# Serial substitutions in a two-helix interface against a DUF952 domain protein

## The starting design and its placement

The target was a DUF952 domain-containing protein from Vagococcus. The binder was a helical minibinder, and each candidate carried one or two substitutions made on the best design so far, called the reference. No binding was measured: the structures, contacts and outcomes described here were all computed by a structure prediction model.

Target sequence: MIKLLIYRMLSEKEWNENKNKQIYEPEELVRDGFIHFSFKNQLIDVANAVYQKYEKLIVLEVNAEKLTHPESLKIEDLYHYGVDYPHLYSPLNLSAIVAQFEMVHLETGFQFNLG

Starting design sequence: HRRTAEEIIRAIRRKIRQLEVAYRMLPIMQASLGRLVADLRRARERNGHDPESEEVKQARRAVLRMEYEIGMGKLGIRLGKQELRRLLAELRAQ

In the starting model, helix 2 of the binder supplied the main contacts. Binder R61 and R65 lay against target R31, and R65 also formed a salt bridge with target D32 and a hydrogen bond to target Y79. Further along the helix, binder Y68 packed against target H36 and V50, M72 against V46, V50, Y81 and Y85, and L75 against D45, V46 and A49. Binder R78 formed a salt bridge with target D45. The target thus presented acidic residues (E27, D32, D45), a nonpolar helical patch (V46, A49, V50) and a loop running from Y79 to V83.

## Q18M and Y68F

The first candidate combined Q18M on helix 1 with Y68F on helix 2. Its predicted affinity was lower than that of the starting design, which remained the reference. Q18 had made only slight contact with target G82, whereas M18 packed against it. F68 kept the contacts of Y68 with target H36 and V50. The contacts therefore did not explain the loss, and the pair left open which substitution caused it.

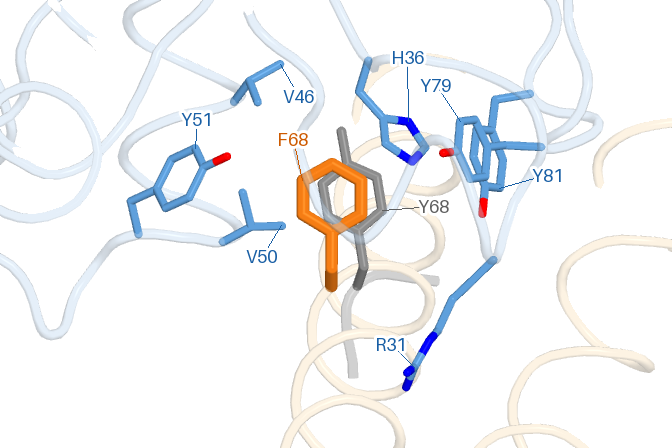
Close-up of Y68F, with the old side chain in gray, the new one in orange and target residues, including H36, V50 and Y51, in blue. Here and below, any dashes link polar atoms that lie close in one sampled model; only those that persist from model to model count as bonds in the text.

## L64P and R65E

Two neighbors on helix 2 changed together here, L64 to proline and R65 to glutamate. The candidate was predicted to bind worse, and the reference stood. R65 had paired with target D32 and hydrogen-bonded to Y79. E65 formed a salt bridge with target R31 instead, but sat close to D32 with the same negative charge, a likely source of repulsion. P64 lost the slight contact L64 had made with R31, and its share of the effect was not isolated.

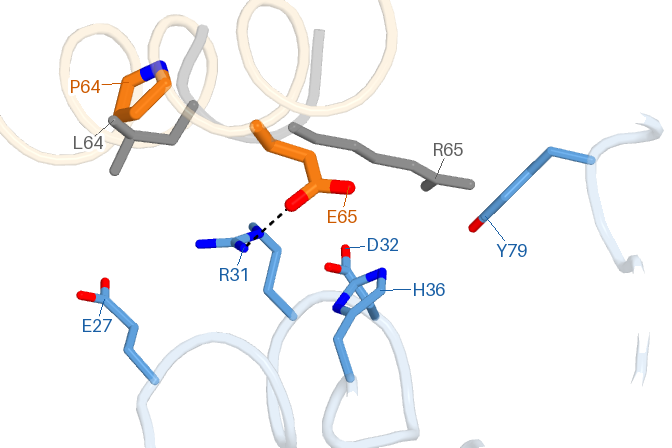
Close-up of R65E and L64P beside target residues R31, D32 and Y79.

## V21N

This candidate carried a single substitution on helix 1, V21N. Predicted affinity rose, and the V21N design became the new reference. V21 had made no steady contact with the target, while N21 just reached target Y79. Nearby, binder A22 now packed against target Y81, and M72 gave up its contact with that same tyrosine. A polar side chain may have suited the edge of this loop better than valine, although the new contact was slight.

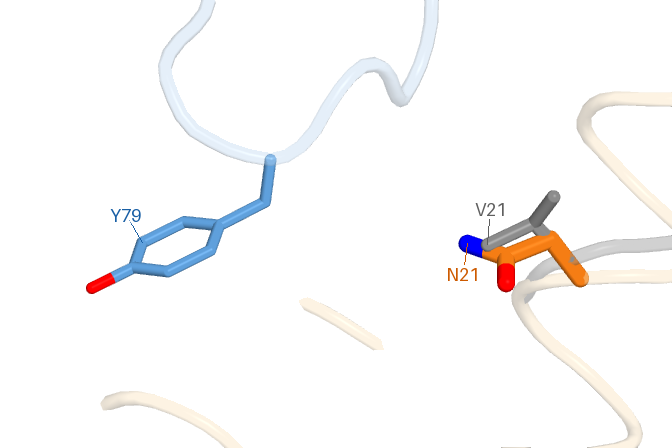
Close-up of V21N beside target residue Y79.

## L75Y

L75, on helix 2, was replaced by tyrosine. Predicted affinity fell sharply, and the V21N design stayed the reference. In that reference, L75 packed against target D45, V46 and A49. With Y75 the model no longer settled on a reliable placement of the binder, so no new contacts could be read. The bulkier, more polar tyrosine may have fitted poorly where leucine had met the nonpolar helix surface.

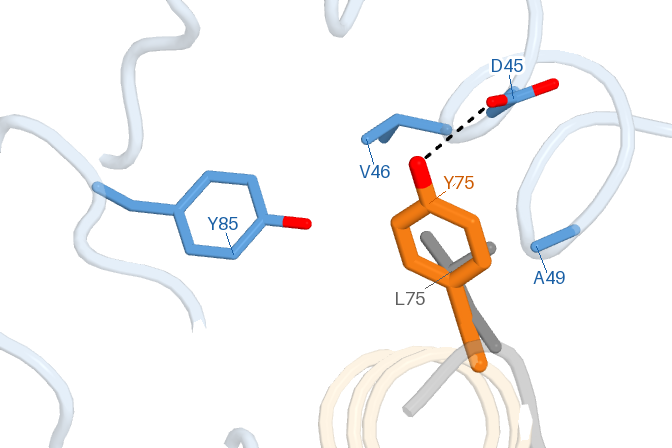
Close-up of L75Y beside target residues D45, V46, A49 and Y85.

## R61D and L64Y

On helix 2, R61D was paired with L64Y. This candidate's predicted affinity was far lower, and it was not carried forward. In the reference, R61 packed against target E27 and formed a salt bridge with it. D61 placed a negative charge close to E27 and packed against target R31. Repulsion from E27 in place of attraction could account for part of the drop. Y64 lost the slight contact of L64 with R31, and the pair did not separate the two effects.

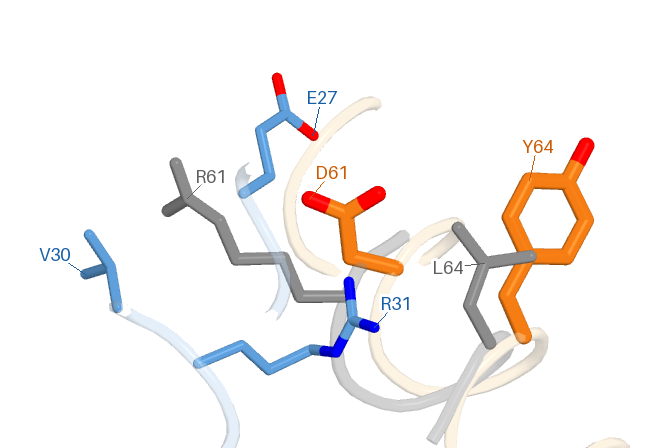
Close-up of R61D and L64Y beside target residues E27, V30 and R31.

## R61S and G71V

R61 changed again, this time to serine, together with G71V on the same helix. The candidate was predicted to bind much worse, leaving the reference in place. S61 packed against target R31 but had no charge with which to pair with E27, a plausible contributor to the loss. V71 gained packing against target A49 and V50, where G71 had made only slight contact. Binder M72, however, lost its contacts with V46 and V50. Either substitution could have driven the result.

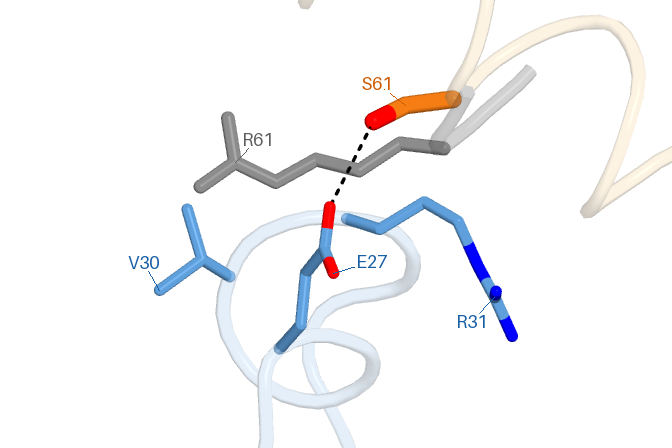
Close-up of R61S beside target residues E27, V30 and R31.

## E67L

The single substitution E67L exchanged a charged residue on helix 2 for a nonpolar one. Predicted affinity was essentially unchanged, and the reference was kept. Neither E67 nor L67 made steady contact with the target, which fits the flat outcome. The one difference listed was a new contact between binder R61 and target V30.

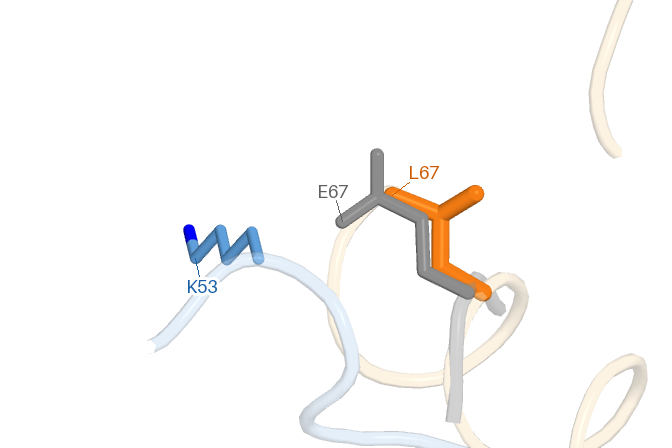
Close-up of E67L beside target residue K53.

## Q18D and R78A

Q18D on helix 1 was joined by R78A on helix 2. Predicted affinity decreased, so the reference did not change. Q18 had lightly touched target H80, Y81 and G82, and D18 packed against G82 alone. Binder K15 gained a hydrogen bond from its side chain to the backbone of G82. On the other helix, R78 had formed a salt bridge with target D45, and A78 reached nothing. Removing a positive charge near D45 may have contributed, but the effect of Q18D was not separated from it.

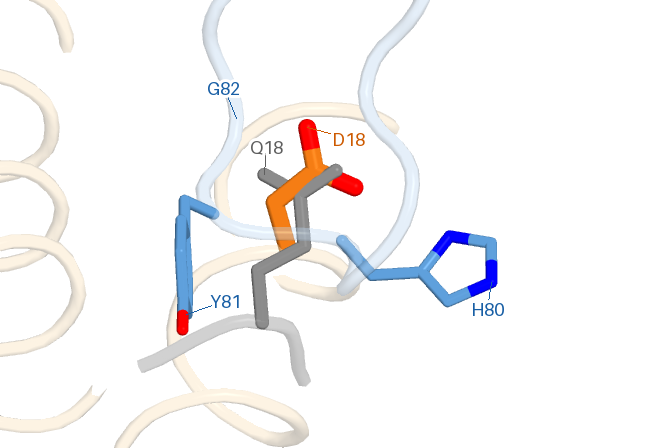
Close-up of Q18D beside target residues H80, Y81 and G82.

## G34P and Y68W

The next candidate combined G34P on helix 1 with Y68W on helix 2. It was predicted to bind better and became the new reference, now carrying V21N, G34P and Y68W. Y68 had packed against target H36 and V50 and hydrogen-bonded to H36. W68 kept the packing and added target Y51, but the hydrogen bond was no longer present. The larger aromatic ring probably explains the added contact. P34, like G34, touched nothing on the target, and the pair did not show which substitution brought the gain. Binder L64 also came to pack against R31.

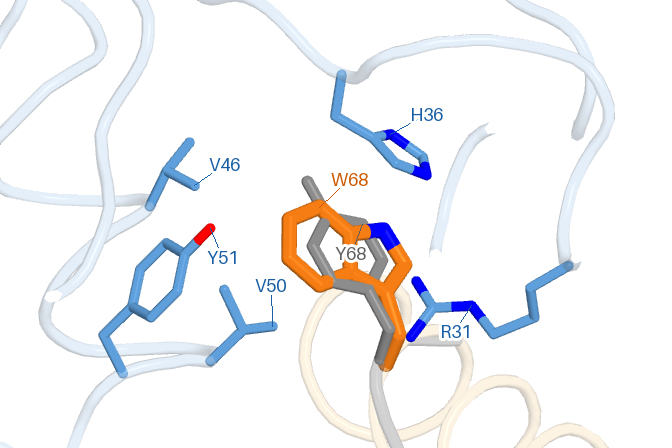
Close-up of Y68W beside target residues H36, V50 and Y51.

## W68Y and E69N

W68 returned to tyrosine alongside E69N, its neighbor on helix 2. Predicted affinity stayed about level, and the W68 design remained the reference. Y68 lost target Y51 but regained its hydrogen bond to H36, with the packing against H36 and V50 intact. E69 had packed against and hydrogen-bonded to target Y79, while N69 made only slight contact with Y79 and Y81. Binder R65 gained a side-chain hydrogen bond to the backbone of R31. Keeping an aromatic ring at position 68 may have helped hold the prediction steady.

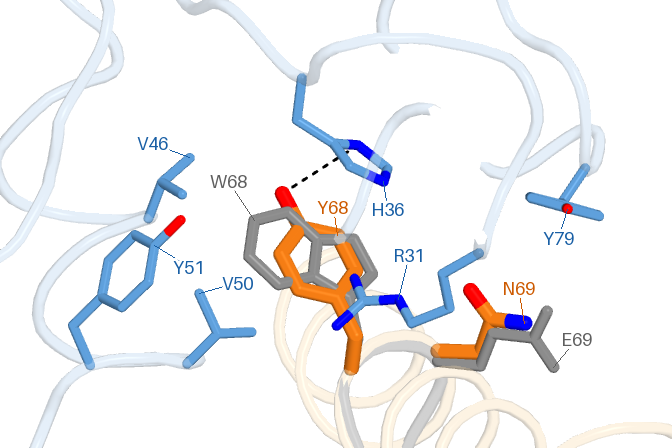
Close-up of W68Y and E69N beside target residues H36, V50, Y51 and Y79.

## L64E and W68Y

Here W68Y was combined with L64E, also on helix 2. Predicted affinity neither rose nor fell appreciably, and the reference was retained. E64 packed against target R31, as L64 had. Y68 again exchanged contact with Y51 for a hydrogen bond to H36 while still packing against H36 and V50. The retained aromatic contact is consistent with the small effect, though two offsetting changes could not be excluded.

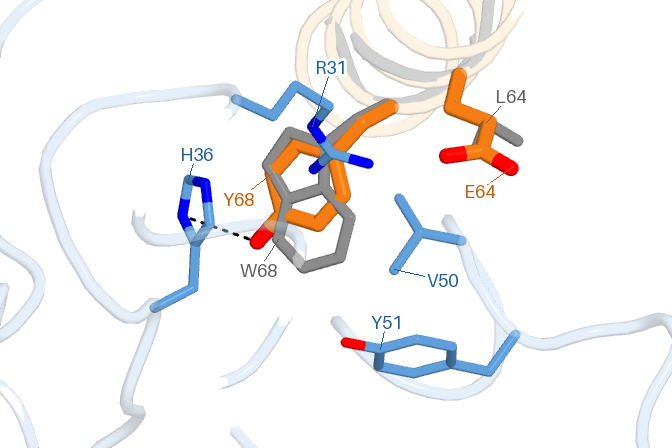
Close-up of W68Y and L64E beside target residues R31, H36, V50 and Y51.

## L64W and R78Y

L64W and R78Y changed two positions far apart on helix 2. The candidate's predicted affinity was lower, and the reference held. W64 made only slight contact with target R31, against which L64 had packed. Y78 lost the salt bridge of R78 with target D45 and found no steady contact. Loss of the positive charge near D45 may have played a part, but the two substitutions were not tried separately.

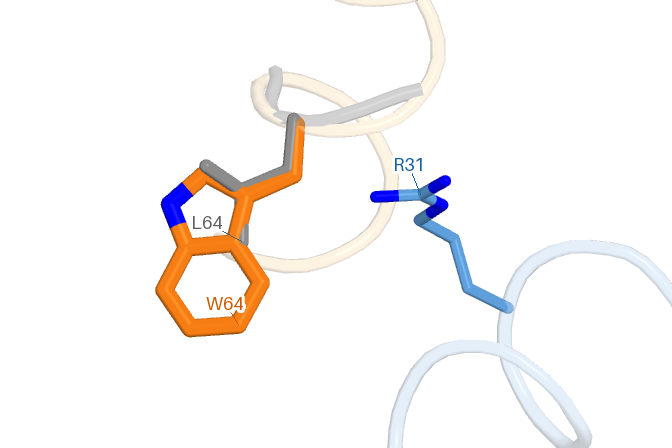
Close-up of L64W beside target residue R31.

## K15L and A22V

Both substitutions in this candidate, K15L and A22V, lay on helix 1. Predicted affinity dropped steeply, and neither was carried forward. K15 had lightly touched target Y81 and G82, and L15 made no steady contact. V22 packed against Y81 just as A22 had. Binder M72 gained contact with Y81, while E69 lost its hydrogen bond to Y79. These modest changes did not explain so large a fall, nor did they assign it to either residue.

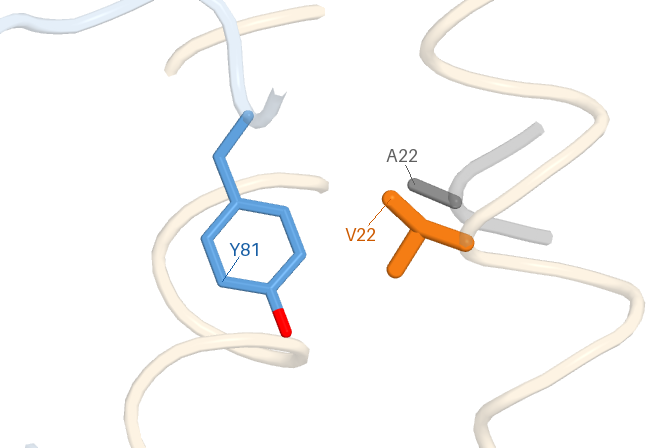
Close-up of A22V beside target residue Y81.

## R61H and R65Y

Two arginines on helix 2 were replaced at once, by R61H and R65Y. The candidate was predicted to bind worse than the reference, which was kept. R61 had formed a salt bridge with target E27 and packed against V30 and R31. H61 packed against E27 and R31 and kept only a hydrogen bond to E27, although binder R60 now formed a salt bridge there. Y65 packed against R31 and D32 and hydrogen-bonded to Y79, but lost the salt bridge of R65 with D32. E69 also lost its hydrogen bond to Y79. Weaker charge pairing with the acidic residues is a reasonable, unproven explanation.

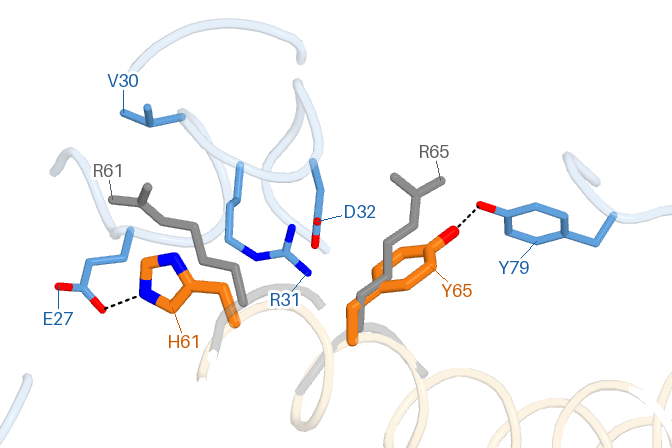
Close-up of R61H and R65Y beside target residues E27, R31, D32 and Y79.

## L64E

L64E now appeared alone. Predicted affinity was nearly the same as before, and the reference did not change. E64 packed against target R31, as L64 had, and added a salt bridge with it, consistent with their opposite charges. Binder R65 also gained a side-chain hydrogen bond to the backbone of R31. Why these additions brought no predicted gain was not evident from the contacts.

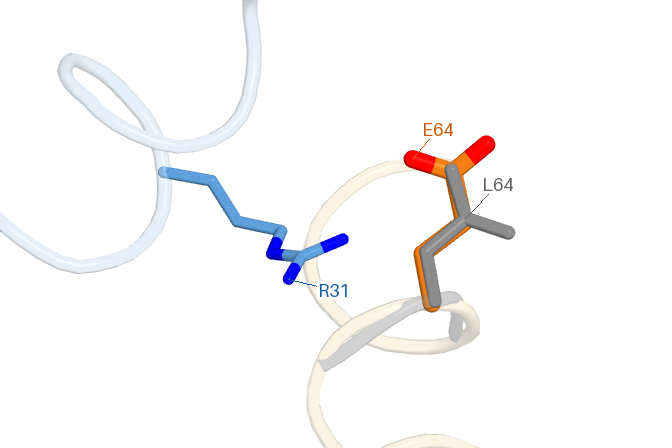
Close-up of L64E beside target residue R31.

## A22P and R78K

This candidate joined A22P on helix 1 to R78K on helix 2. Its predicted affinity was on a par with the reference, which stayed in place. P22 kept the packing of A22 against target Y81. K78 formed no steady contact, so the salt bridge with D45 was absent, but it preserved a positive charge, which may have limited the cost. Binder N21 packed against H80 and gained side-chain hydrogen bonds to the backbones of Y79 and H80, while E69 lost its hydrogen bond to Y79.

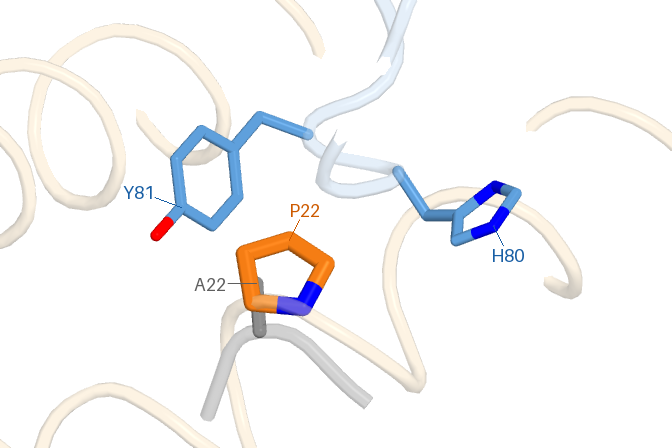
Close-up of A22P beside target residues H80 and Y81.

## Q18H and M29F

Q18H and M29F both altered helix 1. Predicted affinity increased, and this design became the new reference, adding H18 and F29 to the earlier substitutions. Q18 had made slight contact with target D77, H80, Y81 and G82, whereas H18 packed against Y81 and G82. M29 had lightly touched Y81, and F29 packed against Y79. Binder M25 gained packing against Y79, and N21 packed against H80 and hydrogen-bonded through its side chain to the backbone there. E69 lost its hydrogen bond to Y79. Added aromatic contact with the tyrosines may have favored the pair, but neither substitution was isolated.

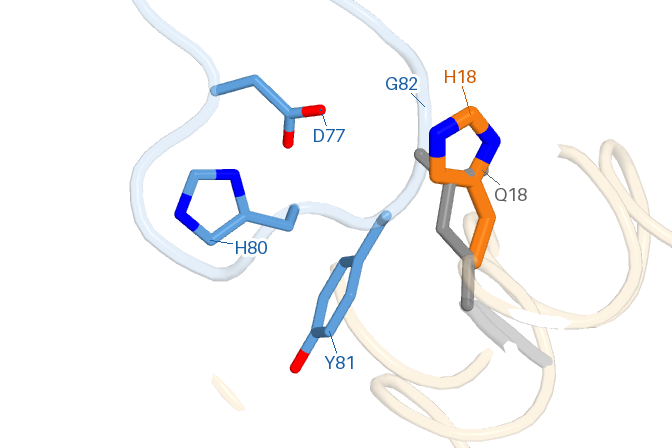
Close-up of Q18H beside target residues D77, H80, Y81 and G82.

## W68T and L75V

W68T and L75V shortened two side chains on helix 2. The candidate was predicted to bind far worse, and the reference was unchanged. W68 had packed against target H36, V50 and Y51 and hydrogen-bonded to H36, while L75 had packed against D45, V46 and A49. The model gave no dependable placement for this candidate, so its contacts could not be compared. Loss of nonpolar bulk at both positions may have been responsible, in proportions that remained unknown.

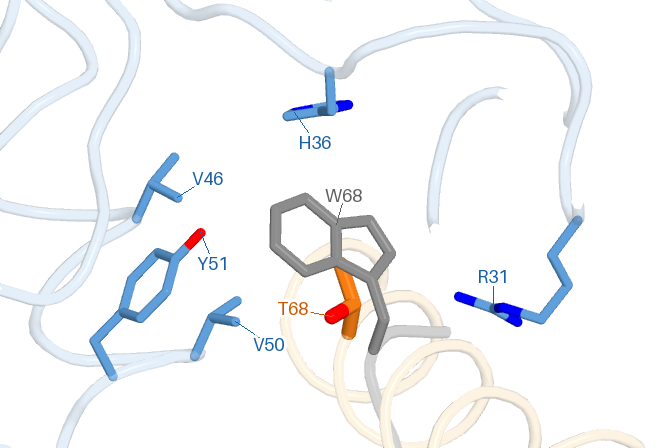
Close-up of W68T beside target residues H36, V46, V50 and Y51.

## The resulting design

The best design overall was the one carrying Q18H, V21N, M29F, G34P and Y68W. Its predicted affinity was far higher than that of the starting design, and its interface was modelled with confidence.

Final design sequence: HRRTAEEIIRAIRRKIRHLENAYRMLPIFQASLPRLVADLRRARERNGHDPESEEVKQARRAVLRMEWEIGMGKLGIRLGKQELRRLLAELRAQ

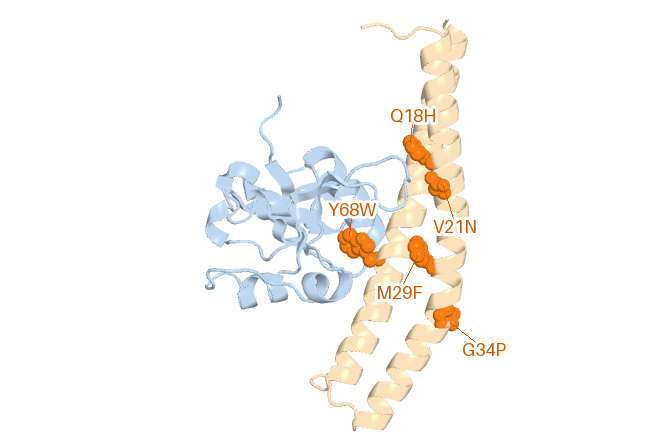
The whole final complex, with the target in pale blue, the binder in pale orange and the side chains that differ from the start as orange spheres.

## What this target favored in a binder

The predictions favored positive charge on helix 2 opposite the target's acidic residues. Arginine at position 61 faced E27, and aspartate, serine and histidine there all came with losses. Arginine at 65 faced D32, and glutamate and tyrosine fared worse. Each of those candidates carried a second substitution, so the support is consistent but indirect. At 78, near D45, lysine appeared in a neutral pair, whereas alanine and tyrosine appeared in losing ones.

The nonpolar patch favored leucine at 75: tyrosine alone was predicted to be severely damaging, and valine appeared in a similarly poor pair. M72, which was never substituted, packed against V46, V50 and Y85. Position 68 favored a large aromatic residue beside H36 and V50. Tryptophan and tyrosine appeared nearly interchangeable, phenylalanine remained unresolved, and threonine occurred only in a failing pair.

Against the loop from Y79 to G82, helix 1 favored asparagine at 21, the only improvement seen with a single substitution. Histidine at 18 and phenylalanine at 29 were favored together. Position 64 accepted glutamate without gain, while 67 tolerated leucine away from the interface. The predictions advised against negative charge near E27 or D32, loss of positive charge near D45, and a poorly matched side chain at 75. They also urged caution over K15L with A22V, whose large predicted penalty had no clear explanation in the contacts.